Redesigning a minibinder for a putative universal stress protein

The target is a putative universal stress protein from an unclassified Halodesulfovibrio.

Target sequence: MKPQKILVPIDGSIPSKNAAKYAASLASQNGAKVILLHVYGPISQLLSGKGLQLVKEELSGHAEKLLQEYKVLLEDCGASVTTISRAGGTGNVILNVADEIGCDLIVMGSRGHSAIEGAIMGSVAIKVLHGAKCPVLVTRQLREYYPDQACFV

Starting minibinder sequence: MKEFMEIDYEKYTAFLRIEDDDGDDFIEAYMPFNREEKYSESVIEKFKEMAKIALNFADLIKKRR

Computed backbone of the complex, before any changes:
Amino acid sequence: MKPQKILVPIDGSIPSKNAAKYAASLASQNGAKVILLHVYGPISQLLSGKGLQLVKEELSGHAEKLLQEYKVLLEDCGASVTTISRAGGTGNVILNVADEIGCDLIVMGSRGHSAIEGAIMGSVAIKVLHGAKCPVLVTRQLREYYPDQACFV
Amino acid sequence: MKEFMEIDYEKYTAFLRIEDDDGDDFIEAYMPFNREEKYSESVIEKFKEMAKIALNFADLIKKRR
């Protein structure tokens, strides 16, 4: 298997950064694309008007900043890197985007940023595994090797 | 380094885990297959290809400079 489109959900955590580095290294070897995805929200359906707009702008702005940080992190890897941000439930959004772009590999960190949601991160992975039509690679790397370098070659 | 492999024909998932000796860092690979592929040579070949990717990632995380 030689993946050509690799979807990488990210949340700013060390495991997510390591997963993105590994995906970029693999993509560089195969001339593949890395598509970074950040999912924010969901946003309460009880919010409306100005309050809803302010929350959406804050979350969207954070997503853009985070994705740019990862693009900089990966810029010297020799892989094509693009970004997507979406609102919604994390597992469902990952699956919908995977179908939309036709990715052939999903690379995820095993746990996200939230220690409070440690068991819930398992439920995101479970949801992705139940619906994914392509292989899913889940990594756990607790230490960031080469914190100022993007790629493992 | 420890390796664990399983094909779950009831859940239609092939699974590989590669972990360091104390289990702190790991890579897990999951490959879904469909009902038509159950017990087929195709599932085994897809699993072997996935395993190669997982082993390559494991080697990459062990390298030092």

All structures and outcomes here come from computational prediction, and none has been measured.

Problem: Does the Y30W candidate outperform the starting design, our first baseline, in predicted binding?

Solution: No, they perform alike, and the baseline stays. The binder's Tyr30 sits on its third strand, resting against target Leu129 and sharing a backbone hydrogen bond with target Val136. Tryptophan keeps both contacts, so the larger ring seems to add nothing useful.

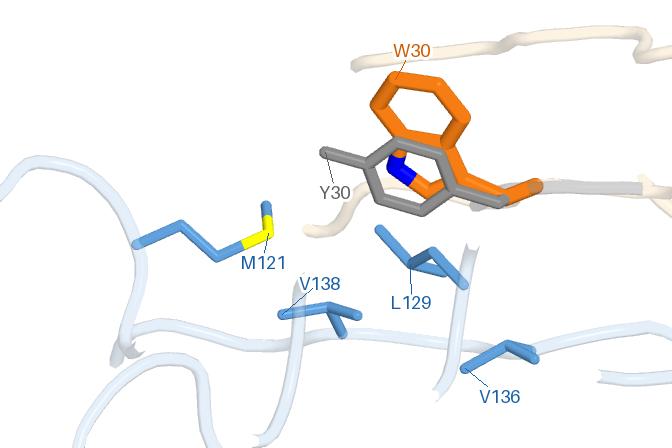
Y30W beside target Met121, Leu129, Val136 and Val138, with the old side chain in gray, the new one in orange and target residues in blue. Dashes in these pictures mark polar contacts in a single prediction; only those that persist from model to model count as bonds in the text.

Problem: Does E49L improve predicted binding, or is it a liability?

Solution: It's a liability, and we drop it. Glu49, on the binder's helix, lies against target Met1 and hydrogen-bonds to its backbone. With leucine, the binder has no reliable modelled placement. A hydrocarbon side chain cannot make that bond, which may explain the loss.

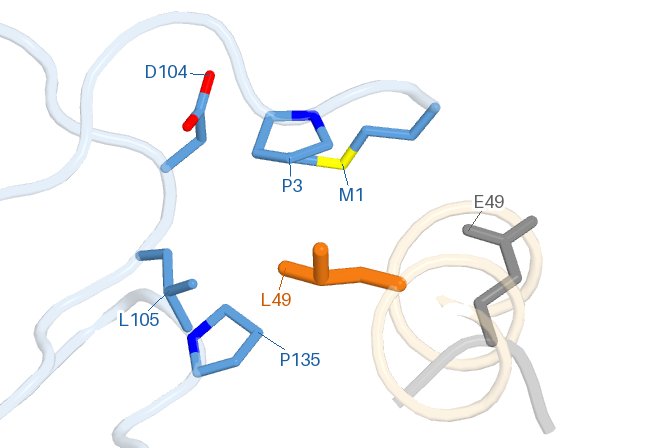
E49L near target Met1, Pro3 and Pro135.

Problem: Is K11R predicted to be a gain-of-affinity change?

Solution: No, computed affinity is about the same, so Lys11 stays. Neither lysine nor arginine makes a lasting target contact from this binder loop, and the swap preserves the positive charge. Elsewhere, binder Met50 picks up target Leu137, with no evident benefit.

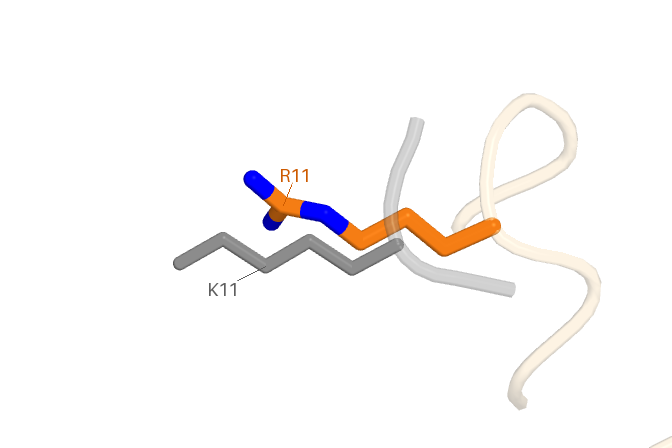
K11R, with no target residue close enough to be drawn.

Problem: Is the R65D candidate predicted to be a stronger or weaker binder than the baseline?

Solution: Weaker, so it is set aside. Arg65, the binder's final residue, has no steady hold on the target, yet aspartate leaves the docking uncertain. The charge reversal could matter, but the contacts do not explain this result.

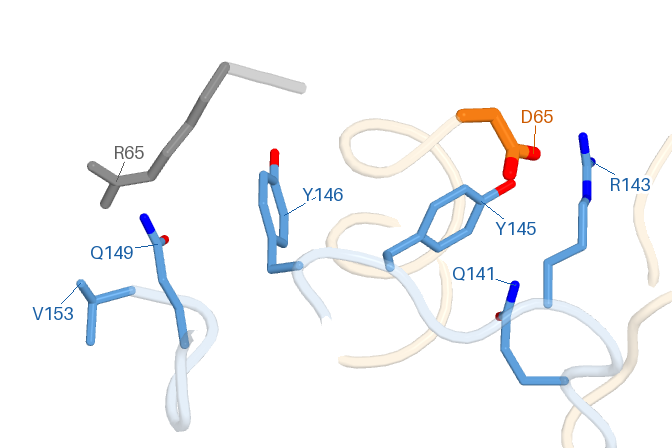
R65D laid onto the earlier design's pose, near target Gln141, Arg143, Tyr145 and Tyr146.

Problem: Does A29G leave predicted binding intact?

Solution: Yes, and it improves it, making this candidate the new baseline. On the binder's third strand, alanine and glycine both only graze target Val136 and Leu137. The gains come on the binder's helix, where Met50 meets target Leu137 and Ile53 meets target Pro3. Removing a methyl group may let the helix settle closer, although the Met50 contact also appeared with K11R and did not help there.

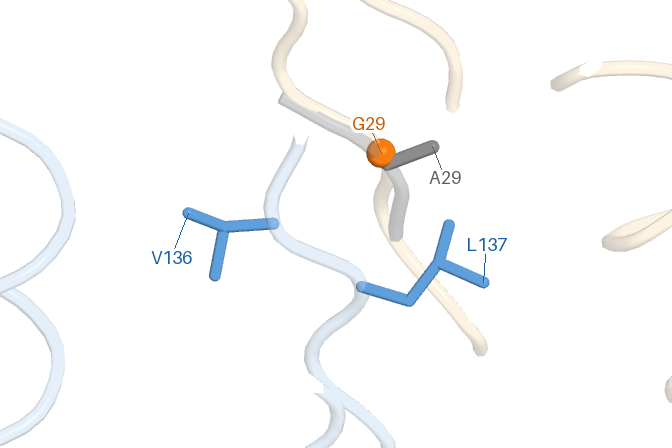
A29G beside target Val136 and Leu137.

Problem: Does the candidate with D25Y and G29Y outperform the baseline in predicted binding?

Solution: No, it underperforms badly and is discarded. Both changes fall on the binder's third strand. Asp25 lies against target Arg140 and Gln141 and hydrogen-bonds to the backbone of Leu142, while Gly29 skims target Val136 and Leu137. With two tyrosines, no dependable complex emerges. Losing the aspartate's bond or crowding position 29 could each be responsible.

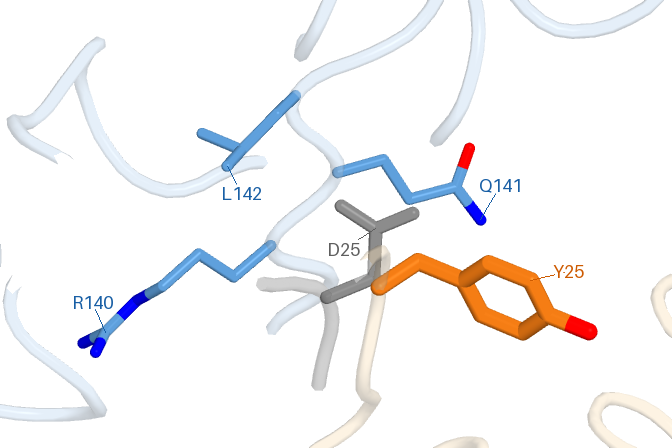
D25Y beside target Arg140, Gln141 and Leu142.

Problem: Does I53V improve predicted binding, or is it a liability?

Solution: It's a liability, so Ile53 stays. From the binder's helix, isoleucine touches target Pro3, Leu26 and Leu137. Valine keeps only Leu26 of these, though its backbone gains a hydrogen bond to target Tyr22. Binder Phe26 also loses target Ser110. Being one carbon shorter, valine probably fills this hydrophobic patch less well.

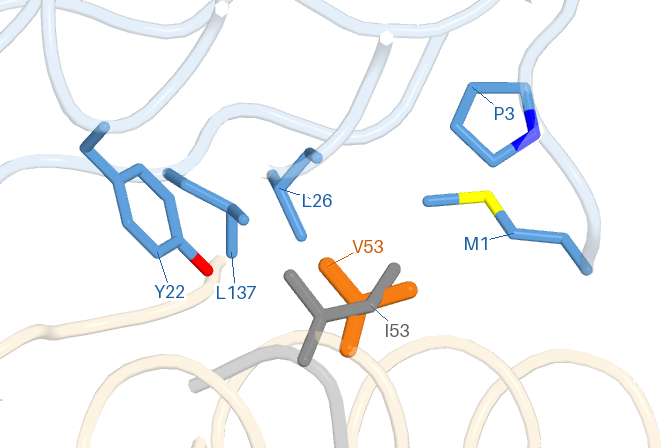
I53V among target Pro3, Tyr22, Leu26 and Leu137.

Problem: Is F57H predicted to be a gain-of-affinity change?

Solution: No, it sharply reduces computed affinity and is dropped. Phe57, one helical turn beyond Ile53 in the binder, leans on target Tyr22. With histidine, the binder's position becomes uncertain. A smaller, more polar ring is likely a poor substitute for phenylalanine's broad, nonpolar face.

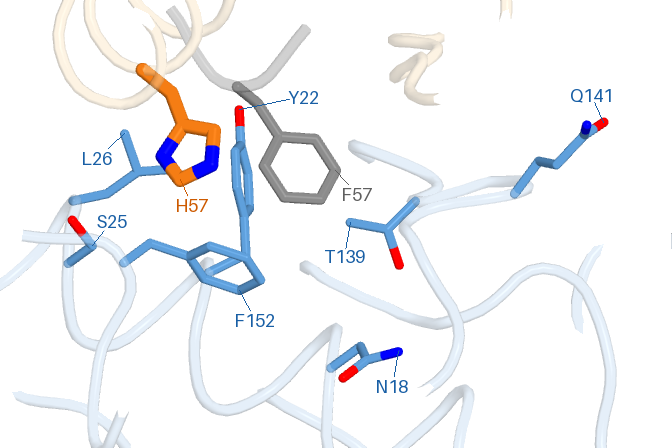
F57H near target Asn18, Tyr22, Leu26 and Thr139.

Problem: Is the candidate with F26E and L60N predicted to be a stronger or weaker binder than the baseline?

Solution: Much weaker, and neither change is kept. The binder's strand residue Phe26 touches target Ser110 and Arg140 and pairs with the Arg140 backbone, while its helix residue Leu60 rests on target Phe152. The candidate has no trustworthy docked arrangement. Both changes put polar groups where hydrophobic ones made contact, a plausible cost that we cannot divide between them.

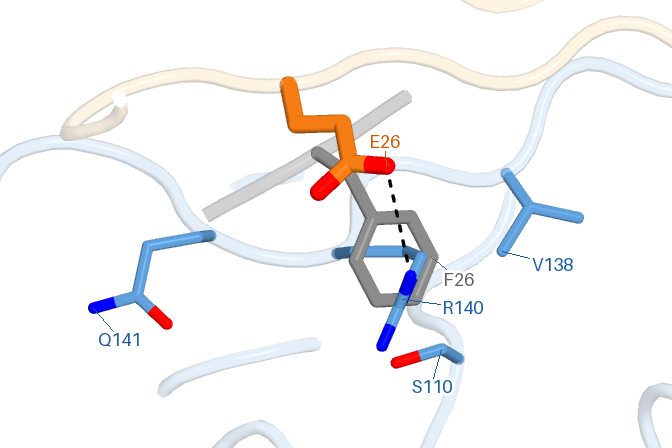
F26E near target Ser110, Val138, Arg140 and Gln141.

Problem: Does Y30S leave predicted binding intact?

Solution: Yes, and it improves it, so Y30S joins A29G in the baseline. Like tyrosine, the binder's Ser30 touches target Leu129 and pairs with the backbone of target Val136, but it adds a hydrogen bond to the Leu129 backbone. Binder Phe26 and Glu28 also gain target Met121, and binder Ile53 gains target Met1. Since tryptophan brought no benefit, a short side chain that can bond to nearby backbone seems more useful here than bulk.

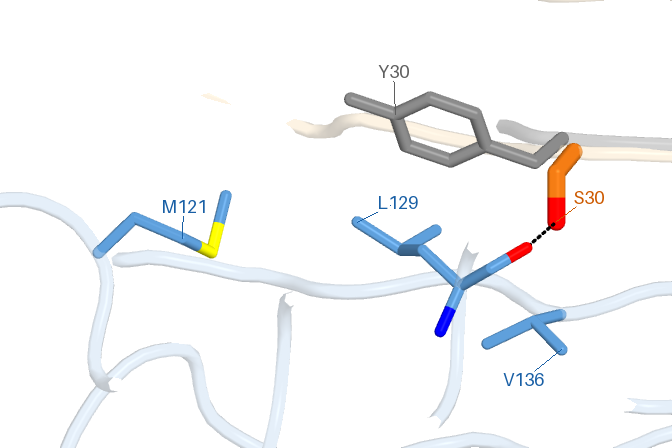
Y30S beside target Met121, Leu129 and Val136.

Problem: Does the candidate with F26Y and I61V outperform the baseline in predicted binding?

Solution: No, it falls far behind and is discarded. At binder position 26, tyrosine keeps the contacts with target Ile120 and Arg140 and adds a hydrogen bond to the Ile120 backbone, but loses target Met121. On the binder's helix, Ile61 touched target Gln141, whereas valine merely brushes Tyr146, Gln149 and Phe152. Binder Arg64 loses target Tyr145, while binder Pro32 gains target Pro135. Lost packing may outweigh the new bond, but neither change is tested alone.

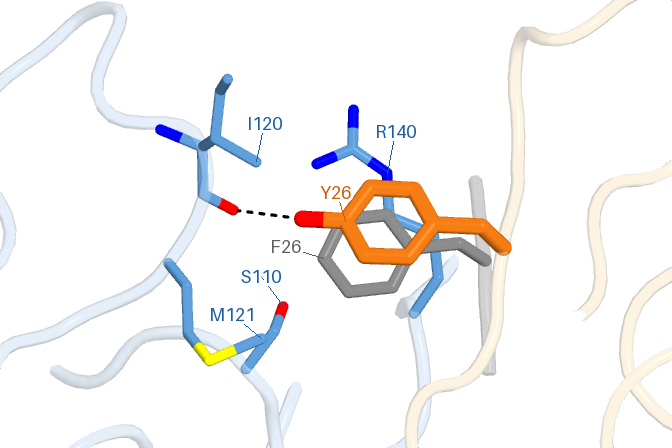
F26Y beside target Ser110, Ile120, Met121 and Arg140.

Problem: Does R65Q improve predicted binding, or is it a liability?

Solution: It's a liability, and Arg65 stays. At the binder's tail, arginine only grazes target Tyr145, and glutamine only grazes target Gln141 and Arg143. Both replacements tried here remove a positive charge and fare worse, but such faint contacts offer no clear reason.

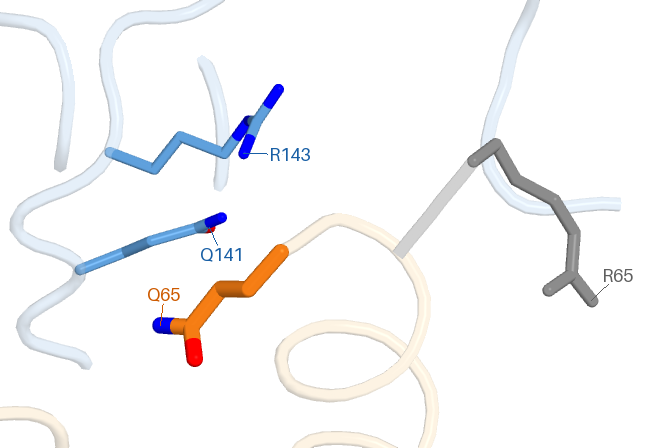
R65Q near target Gln141 and Arg143, with the old binder laid onto the new pose.

Problem: Is D24G predicted to be a gain-of-affinity change?

Solution: No, computed affinity is essentially unchanged, and so is the baseline. Asp24, in the loop before the binder's third strand, hydrogen-bonds to target Arg140 through its backbone. Glycine does the same, suggesting that the acidic side chain is dispensable. Elsewhere, binder Phe57 gains target Val107, and binder Arg65 comes near the similarly charged target Arg143.

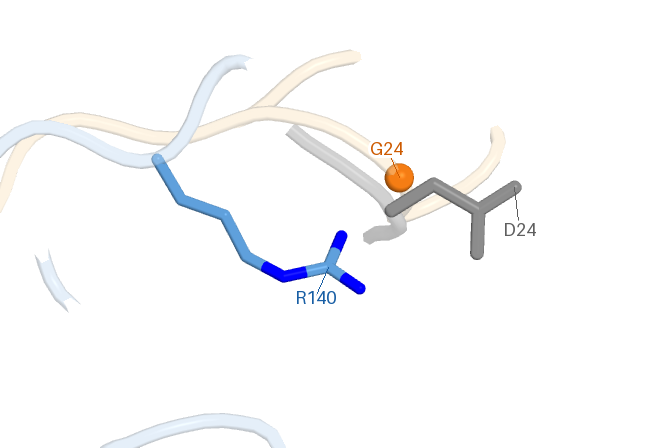
D24G beside target Arg140.

Problem: Is the candidate with D24E and M31Q predicted to be a stronger or weaker binder than the baseline?

Solution: Far weaker, so both changes are dropped. The binder's Glu24 loses the backbone hydrogen bond that aspartate made with target Arg140. On the binder's third strand, Met31 lay against target Pro135, which the more polar glutamine hardly reaches, although neighboring Pro32 now touches it. Loosening both ends of the strand may be the cause, with each change's share unknown.

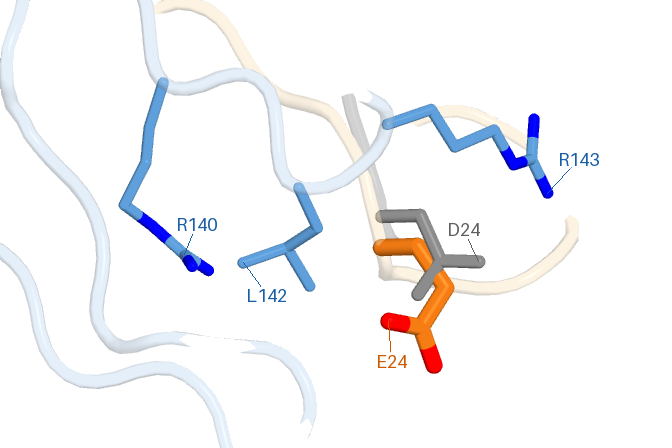
D24E near target Arg140, Leu142 and Arg143.

Problem: Do E28A and S30A together leave predicted binding intact?

Solution: No, they severely impair it and are not kept. In the baseline, binder Glu28 lies against target Met121 and Leu129, and binder Ser30 hydrogen-bonds to the Leu129 backbone. Their own backbones pair with target Val138 and Val136, respectively. Alanines could still pair this way, yet no convincing complex forms, which suggests that at least one of the side chains matters.

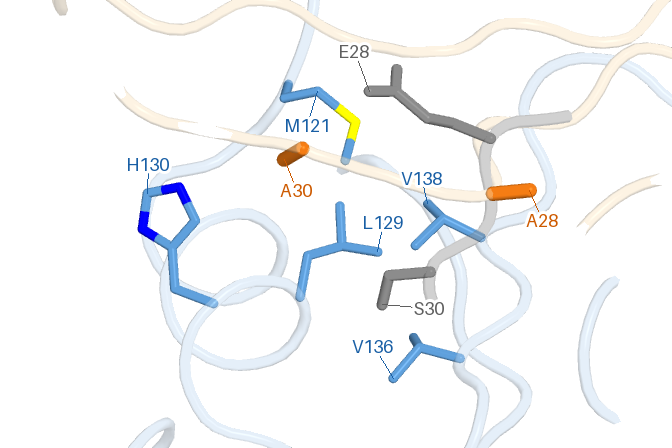
E28A and S30A near target Met121, Leu129, Val136 and Val138.

Problem: Does the candidate with D24L and I61L outperform the baseline in predicted binding?

Solution: Yes, it outperforms, and both changes enter the baseline. Where binder Asp24 made a backbone hydrogen bond to target Arg140, Leu24 pairs with the backbone of target Leu142 and lies against Leu142 and Arg143. Binder Asp20 and Asp22 now form salt bridges with that Arg143, and binder Asp25 shifts its packing from Arg140 to Arg143. On the binder's helix, Leu61 keeps isoleucine's contact with target Gln141 and adds Asn18. The loop's richer contacts and the helix's added reach could both contribute, so the credit belongs to the pair.

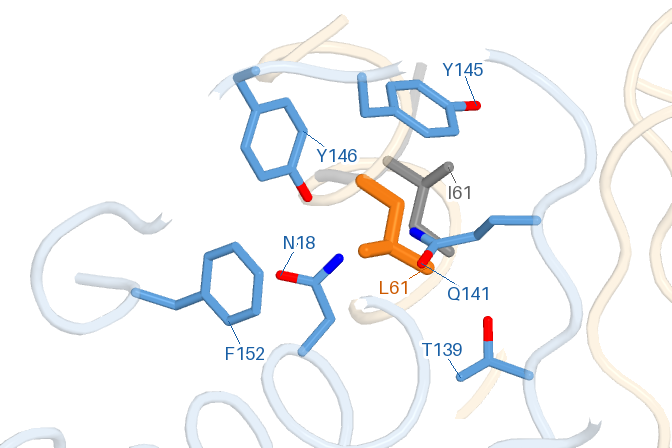
I61L near target Asn18, Thr139, Gln141 and Phe152.

Problem: Does F57M improve predicted binding, or is it a liability?

Solution: It's a liability, and Phe57 stays. The binder's phenylalanine now touches target Asn18, Tyr22 and Thr139, and methionine trades Asn18 for Leu137. Binder Ile53 gains target Pro3, but binder Glu28 loses target Leu129, and binder Arg65 moves away from target Arg143. Taken with the histidine result, this suggests that the site prefers a ring that is both flat and nonpolar.

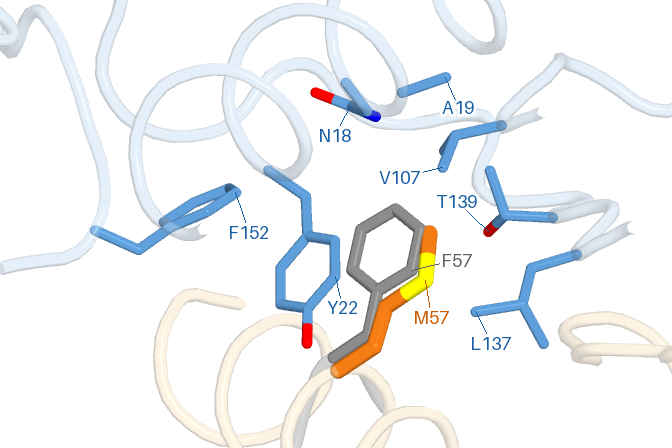
F57M among target Asn18, Tyr22, Leu137 and Thr139.

The best design overall carries D24L, A29G, Y30S and I61L, and its predicted binding is far better than that of the starting design.

Final minibinder sequence: MKEFMEIDYEKYTAFLRIEDDDGLDFIEGSMPFNREEKYSESVIEKFKEMAKIALNFADLLKKRR

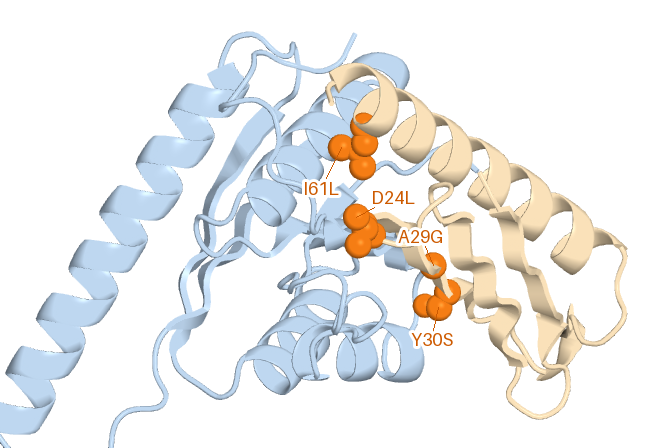
The final complex, with the target in pale blue, the binder in pale orange and side chains that differ from the start as orange spheres.

For this target, the predictions favor a binder strand whose backbone pairs with target Val136, Val138 and Arg140, through binder positions 30, 28 and 26. They favor glycine at 29 and a small hydrogen-bonding serine at 30. Phe26 and Glu28 against target Met121 are worth keeping, as is Met31, though each was changed only as part of a pair. In and around the preceding loop, the best design offers Asp20, Asp22 and Asp25 to target Arg143, and Leu24, adopted together with Leu61, to target Leu142.

On the binder's helix, the predictions favor Glu49 for its bond to target Met1, a full-length Ile53 against target Leu26, and Phe57 against target Tyr22, with leucines at 60 and 61 reaching target Phe152 and Gln141. Arginine is preferred at binder position 65, for unclear reasons. The changes to avoid are those that shorten the helix's hydrophobic contacts or make them polar, replace the ring at 57, or remove the side-chain hydrogen bonds to the target's backbone.